Side-chain choices for a nanobody against a gamma-butyrobetaine hydroxylase-like domain

The surface covered by this nanobody was a patch of beta strands and adjoining loops, where exposed backbone lay among acidic and nonpolar side chains. It belonged to a bacterial gamma-butyrobetaine hydroxylase-like N-terminal domain-containing protein. All structures and effects on binding described here were computed, not measured.

Target sequence: MGTGAFPEPIEVRHERSARRLVVTWDDGHVSTFPLDYLRSWCPCASCQGHAPTARYLDLTGQELVHVEGVGNYALGLTWADGHSTGIFSFRLLRRLCPCEACGGEKRS

Starting nanobody: EVQLVESGGGVVQPGRSLRLSCAASGFPFSLYTMHWVRQAPGKGLEWIGNIDRNGGTDYNPSLKSLVTISRDDSTNTLYLQMNSLRAEDTAIYYCARAVLLTGLEPSYHFVYWGKGTLVTVSS

Numbering runs sequentially along each chain, without an antibody scheme. In the starting model, the binder's CDR3 loop lay alongside a target strand, with Leu100 and Thr102 hydrogen bonding backbone to backbone with target Ile10, Val12 and His14. Binder Tyr32 in CDR1 and several other CDR3 residues made contacts around this pairing. Each variant was built on and compared with the incumbent, the best design up to that point.

Variant 1. Y32F with T102R made no clear difference to the calculation, and neither was kept. Binder Phe32 still packed against target Ile10 and Asp26 but, lacking the hydroxyl, lost the hydrogen bond to Asp26. Binder Arg102 preserved the backbone pairing, replaced threonine's hydrogen bond to target Glu11 with a salt bridge, and lay against Glu11 and Arg13. A loss and a gain may have cancelled, or both may have been unimportant.

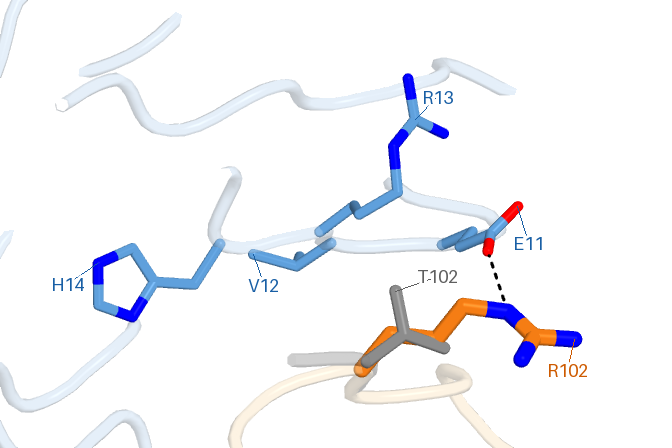
T102R beside target Glu11, Val12, Arg13 and His14, with the old side chain gray, the new one orange and the target residues blue. The close-ups each come from a single predicted structure, whose polar contacts are dashed; only those that persist from model to model count as bonds in the text.

Variant 2. P28Y, in CDR1, was neither favored nor disfavored, so the incumbent stayed. Binder Pro28 had only grazed target Asp26, whereas the tyrosine reached the target's N-terminus, resting on Met1 and hydrogen bonding to the backbone of Met1 and Gly2. Chain ends are often mobile, which may be why these contacts earned nothing.

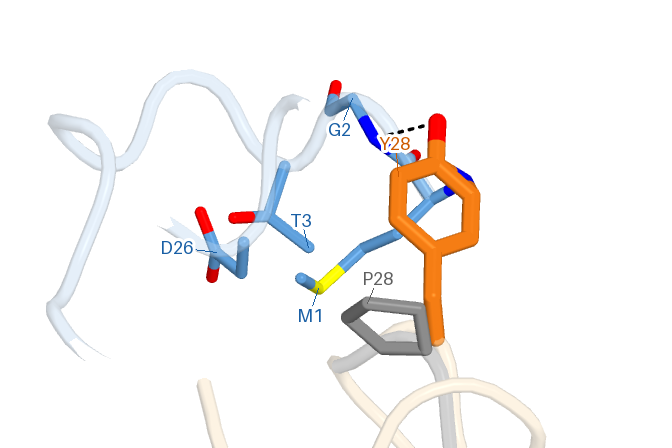
P28Y with target Met1, Gly2, Thr3 and Asp26.

Variant 3. P28S also came out level with the incumbent and was set aside. The small serine gave up proline's faint touch on target Asp26 and found no lasting partner. With proline, tyrosine and serine faring alike, binder position 28 appeared to contribute little.

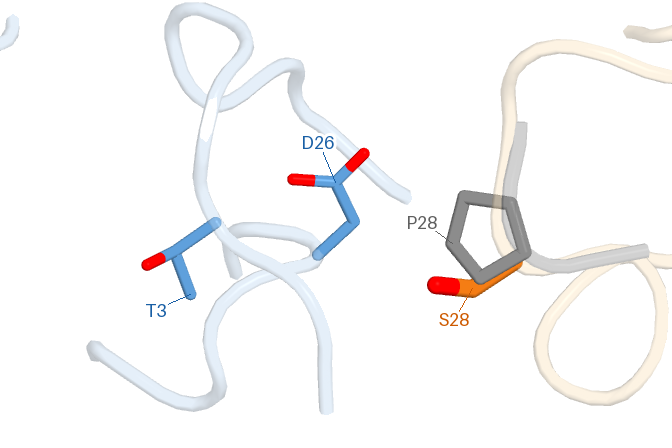
P28S with target Thr3 and Asp26.

Variant 4. V99K was strongly disfavored by the calculation. Binder Val99, just ahead of the paired stretch of CDR3, had packed against target Pro9. The variant could not be placed reliably on the target, so its contacts were unknown, but a long, charged lysine probably suited this nonpolar contact poorly.

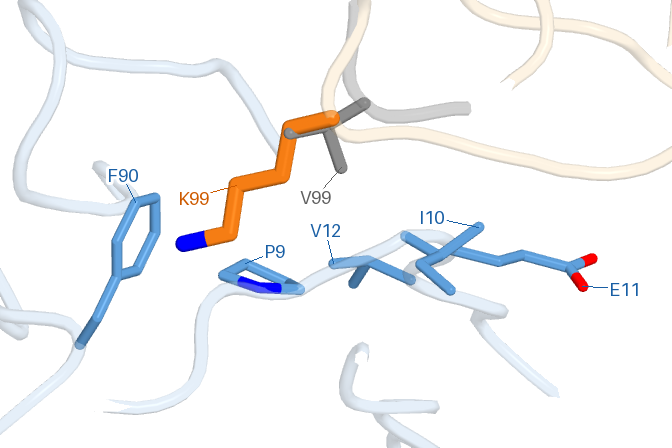
V99K laid onto the incumbent's pose, with target Pro9 through Val12 and Phe90.

Variant 5. The calculation disfavored Y32G. Glycine removed both the binder ring that had covered target Ile10 and Asp26 and the hydroxyl that had bonded to Asp26, and the binding geometry became uncertain. Since phenylalanine had been tolerated in variant 1, albeit alongside another change, the ring looked like the more important part.

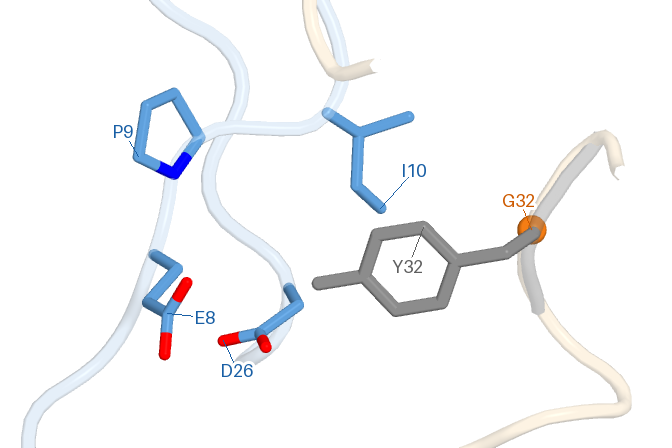
Y32G laid onto the incumbent's pose, with target Glu8, Pro9, Ile10 and Asp26.

Variant 6. A98V was heavily disfavored. Binder Ala98, at the base of CDR3, had scarcely brushed target Ile10, yet valine left no dependable model of the complex. The contacts did not explain so large an effect. One possibility is that the branched side chain crowded the nanobody's own structure and shifted the loop.

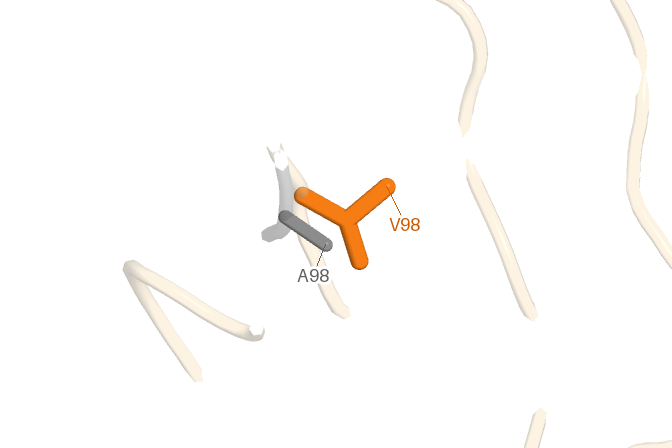
A98V, with no target residue near enough to be drawn.

Variant 7. L100W and L101K together were strongly disfavored by the calculation. Binder Leu100 had paired its backbone with target Ile10 and Val12 and leaned on Glu11, while binder Leu101 had nestled against target Val12, Val67 and Glu68. No convincing arrangement emerged for the variant. Either a bulky indole on the paired strand or a charge beside the target's valines could have been responsible.

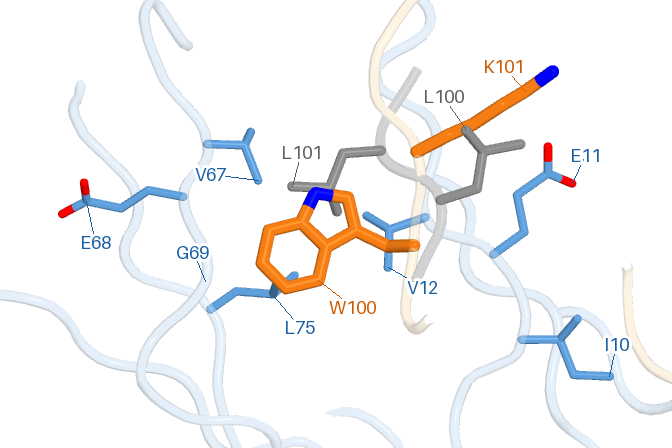
L100W and L101K with target Ile10 through Val12, Val67 through Gly69, and Leu75.

Variant 8. Combining L100I with L101Y was also sharply disfavored. The same central stretch of the binder was altered, and its contacts around target Val12 could no longer be modelled with confidence. Isoleucine matches leucine in size, whereas tyrosine is larger and ends in a polar group. That made L101Y the likelier cause, although neither change was tested alone.

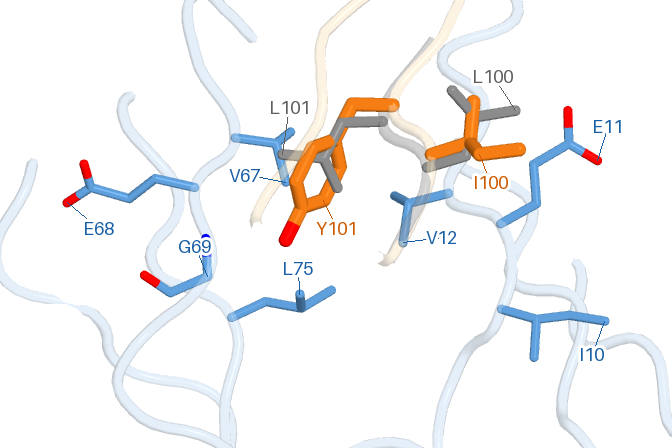
L100I and L101Y with target Ile10 through Val12, Val67 through Gly69, and Leu75.

Variant 9. The calculation strongly disfavored R97N with A98K. Binder Arg97 had formed a salt bridge with target Glu8, which a short, neutral asparagine cannot reproduce, and the nanobody's placement became unreliable. Lysine also added bulk at binder position 98, where even valine had been costly, so the lost bridge could not take all the blame.

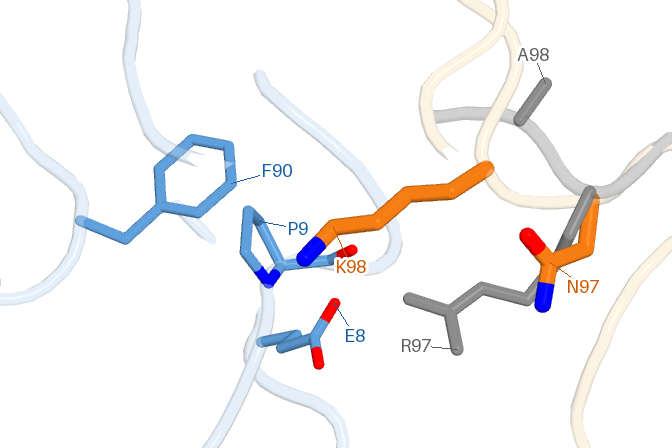
R97N and A98K laid onto the incumbent's pose, with target Glu8, Pro9 and Phe90.

Variant 10. R97Y plus H109T was disfavored by a wide margin. Tyrosine removed the charge facing target Glu8. Further along CDR3, binder His109 had rested on target Gly69 and hydrogen bonded to the backbone of Gly71, which threonine may have been too short to reach. With both changed and no trustworthy complex to inspect, their shares of the loss remained open.

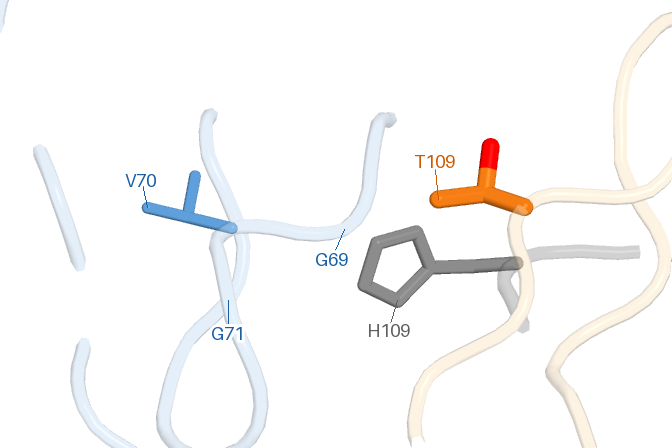
H109T laid onto the incumbent's pose, with target Gly69, Val70 and Gly71.

Variant 11. V99R with V111L was heavily disfavored by the calculation. The two binder valines had packed against target Pro9 and Asn72, respectively, and their larger replacements gave no well-defined binding mode. Arginine at position 99 plausibly shared lysine's difficulty in variant 4, though leucine may also have been too big at position 111.

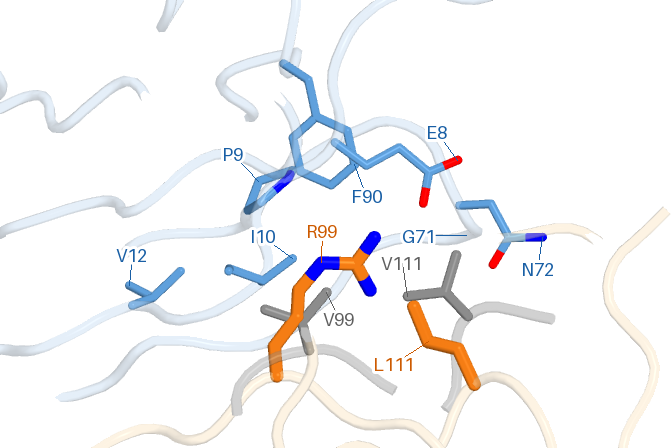
V99R and V111L with target residues including Pro9, Gly71, Asn72 and Phe90.

Variant 12. Y32Q and G103H, made together, were strongly disfavored. Glutamine removed the binder's aromatic ring from target Ile10 and Asp26, while histidine replaced a CDR3 glycine that had only lightly met target His14. Where this variant would sit was unclear. Glycine permits turns that other residues strain to make, so a distorted loop may have added to the lost packing.

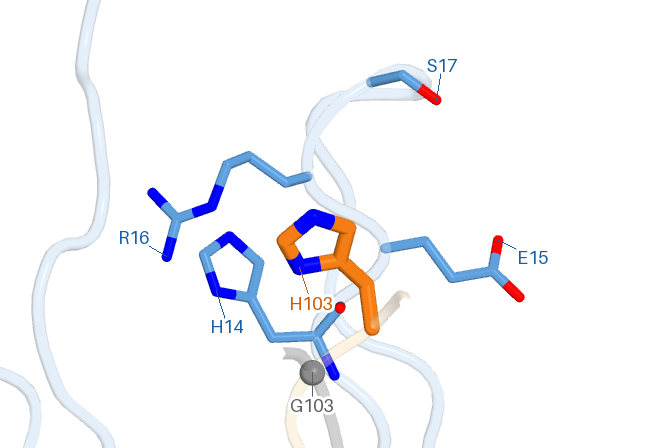
G103H with target His14, Glu15, Arg16 and Ser17.

Variant 13. The calculation sharply disfavored V99D with L101I. Aspartate put a charge where binder Val99 had met target Pro9, and isoleucine moved the branch point of the side chain facing target Val12 and Val67. The new contacts could not be established. Variants with either charge at position 99 had now lost, consistent with a need for a nonpolar residue, although L101I may have contributed here.

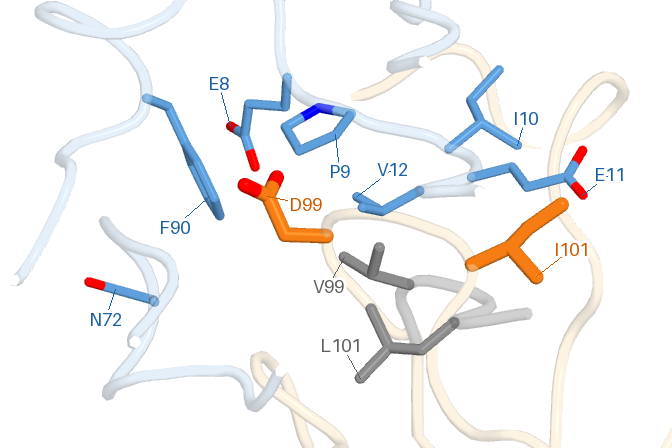
V99D and L101I laid onto the incumbent's pose, with target Glu8 through Val12, Asn72 and Phe90.

Variant 14. V111K alone was strongly disfavored, leaving the starting design as the incumbent. Binder Val111 had sat against Asn72 in a target loop, and with lysine the complex had no credible geometry. A long, charged side chain seemed a poor substitute for a compact one near the end of CDR3.

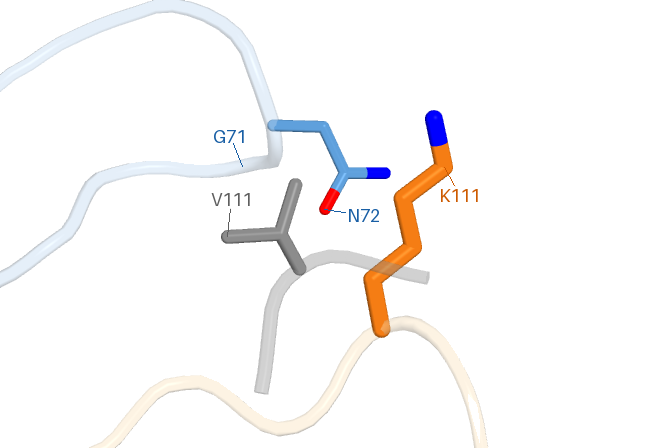
V111K with target Gly71 and Asn72.

Variant 15. L100V was favored by the calculation and was carried forward. Like leucine, binder Val100 paired its backbone with target Ile10 and Val12 and packed on Glu11. The added contact lay nearby, where binder Thr102 now touched target Arg13. Beta-branched residues suit extended backbones, so valine may have steadied the paired strand. Isoleucine shares that tendency, but any benefit in variant 8 could have been overwhelmed by L101Y.

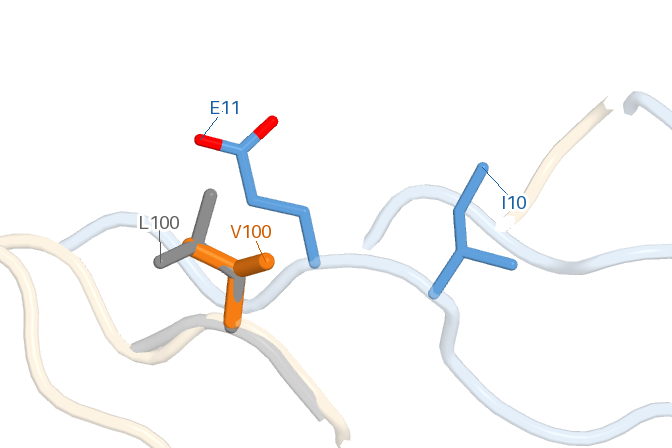
L100V with target Ile10 and Glu11.

Variant 16. The calculation favored T102R, which joined L100V in the incumbent. Binder Arg102 retained the backbone bonds to target Val12 and His14 and the contact with Arg13. It also packed along target Glu11 and formed a salt bridge where threonine had offered a hydrogen bond, the likely source of the gain. The tie in variant 1 could therefore have reflected a cost of Y32F, or a dependence of Arg102 on Val100.

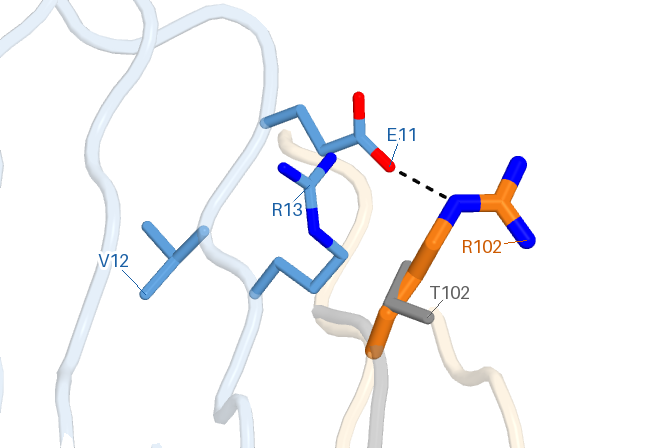
T102R with target Glu11, Val12 and Arg13.

Variant 17. F27Y left the calculation essentially indifferent and was not kept. Neither phenylalanine nor tyrosine at this CDR1 position made a persistent contact with the target, so the extra hydroxyl apparently had nothing to offer the interface.

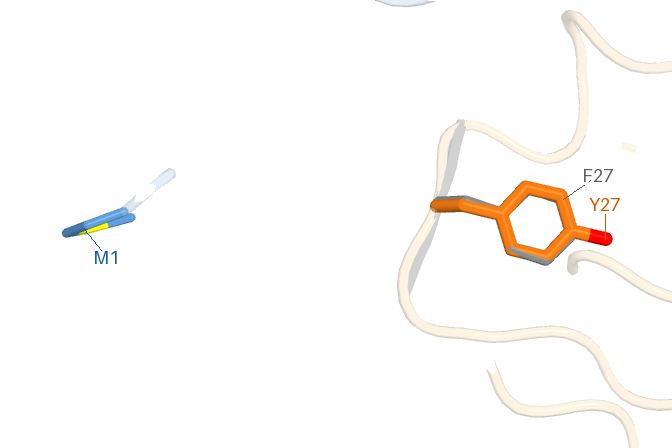
F27Y with target Met1.

Variant 18. F110Y with V111P was favored by the calculation, and both were retained. Binder position 110 had no consistent target contact before or after. Binder Val111 had by now been touching target Gly71 and Asn72, and proline kept only Asn72, so the contacts did not account for the gain. Proline may have stiffened CDR3 in a useful shape, or tyrosine may have supported the loop from within, but the two were not separated.

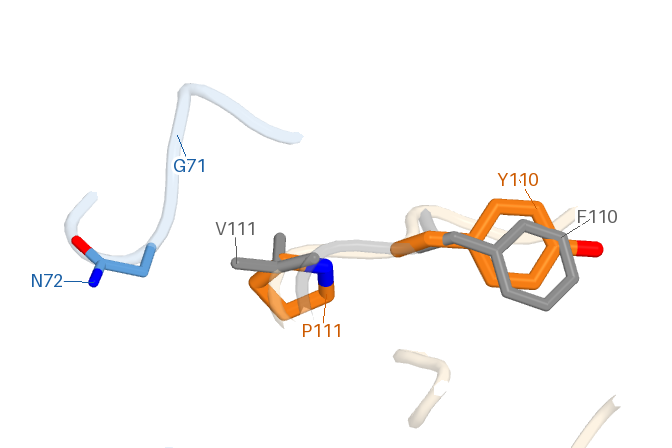
F110Y and V111P with target Gly71 and Asn72.

The best design overall was variant 18, carrying L100V, T102R, F110Y and V111P. The calculation strongly favored it over the start, and its interface was predicted with confidence.

Final nanobody: EVQLVESGGGVVQPGRSLRLSCAASGFPFSLYTMHWVRQAPGKGLEWIGNIDRNGGTDYNPSLKSLVTISRDDSTNTLYLQMNSLRAEDTAIYYCARAVVLRGLEPSYHYPYWGKGTLVTVSS

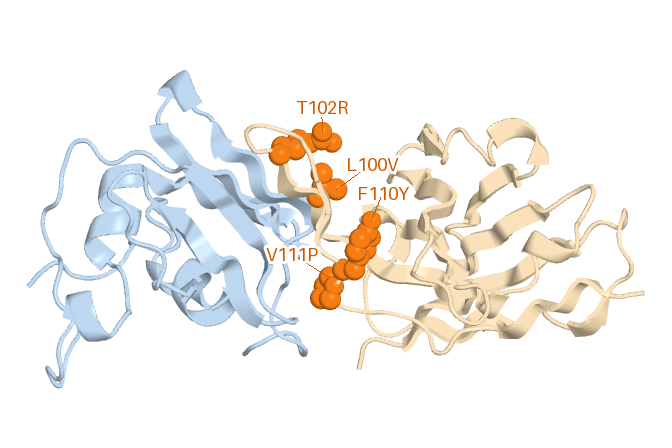
The whole final complex, with the target pale blue, the binder pale orange and the side chains that differ from the start as orange spheres.

Against this target, the predictions favored a CDR3 that paired its backbone with target Ile10, Val12 and His14. Along that stretch, the binder did best with nonpolar Val99 against target Pro9, compact Val100 on the paired strand, Leu101 against target Val12, and positively charged Arg102 beside target Glu11. Around it, the best design kept aromatic Tyr32 over target Ile10 and Asp26, Arg97 and Tyr112 bonded to target Glu8, and His109 bonded to the backbone of target Gly71. Of those four binder positions, only 32 was varied alone. Facing target Asn72, a compact residue at binder position 111 was preferred, with proline alongside Tyr110 faring best.

The predictions argued against lysine at binder positions 99 and 111, enlarging Ala98, and stripping the ring from position 32. Replacing binder Arg97, Leu101, Gly103 or His109 also looked risky, though that evidence came only from paired changes. Binder positions 27 and 28 tolerated the changes tried but offered no gain in predicted binding.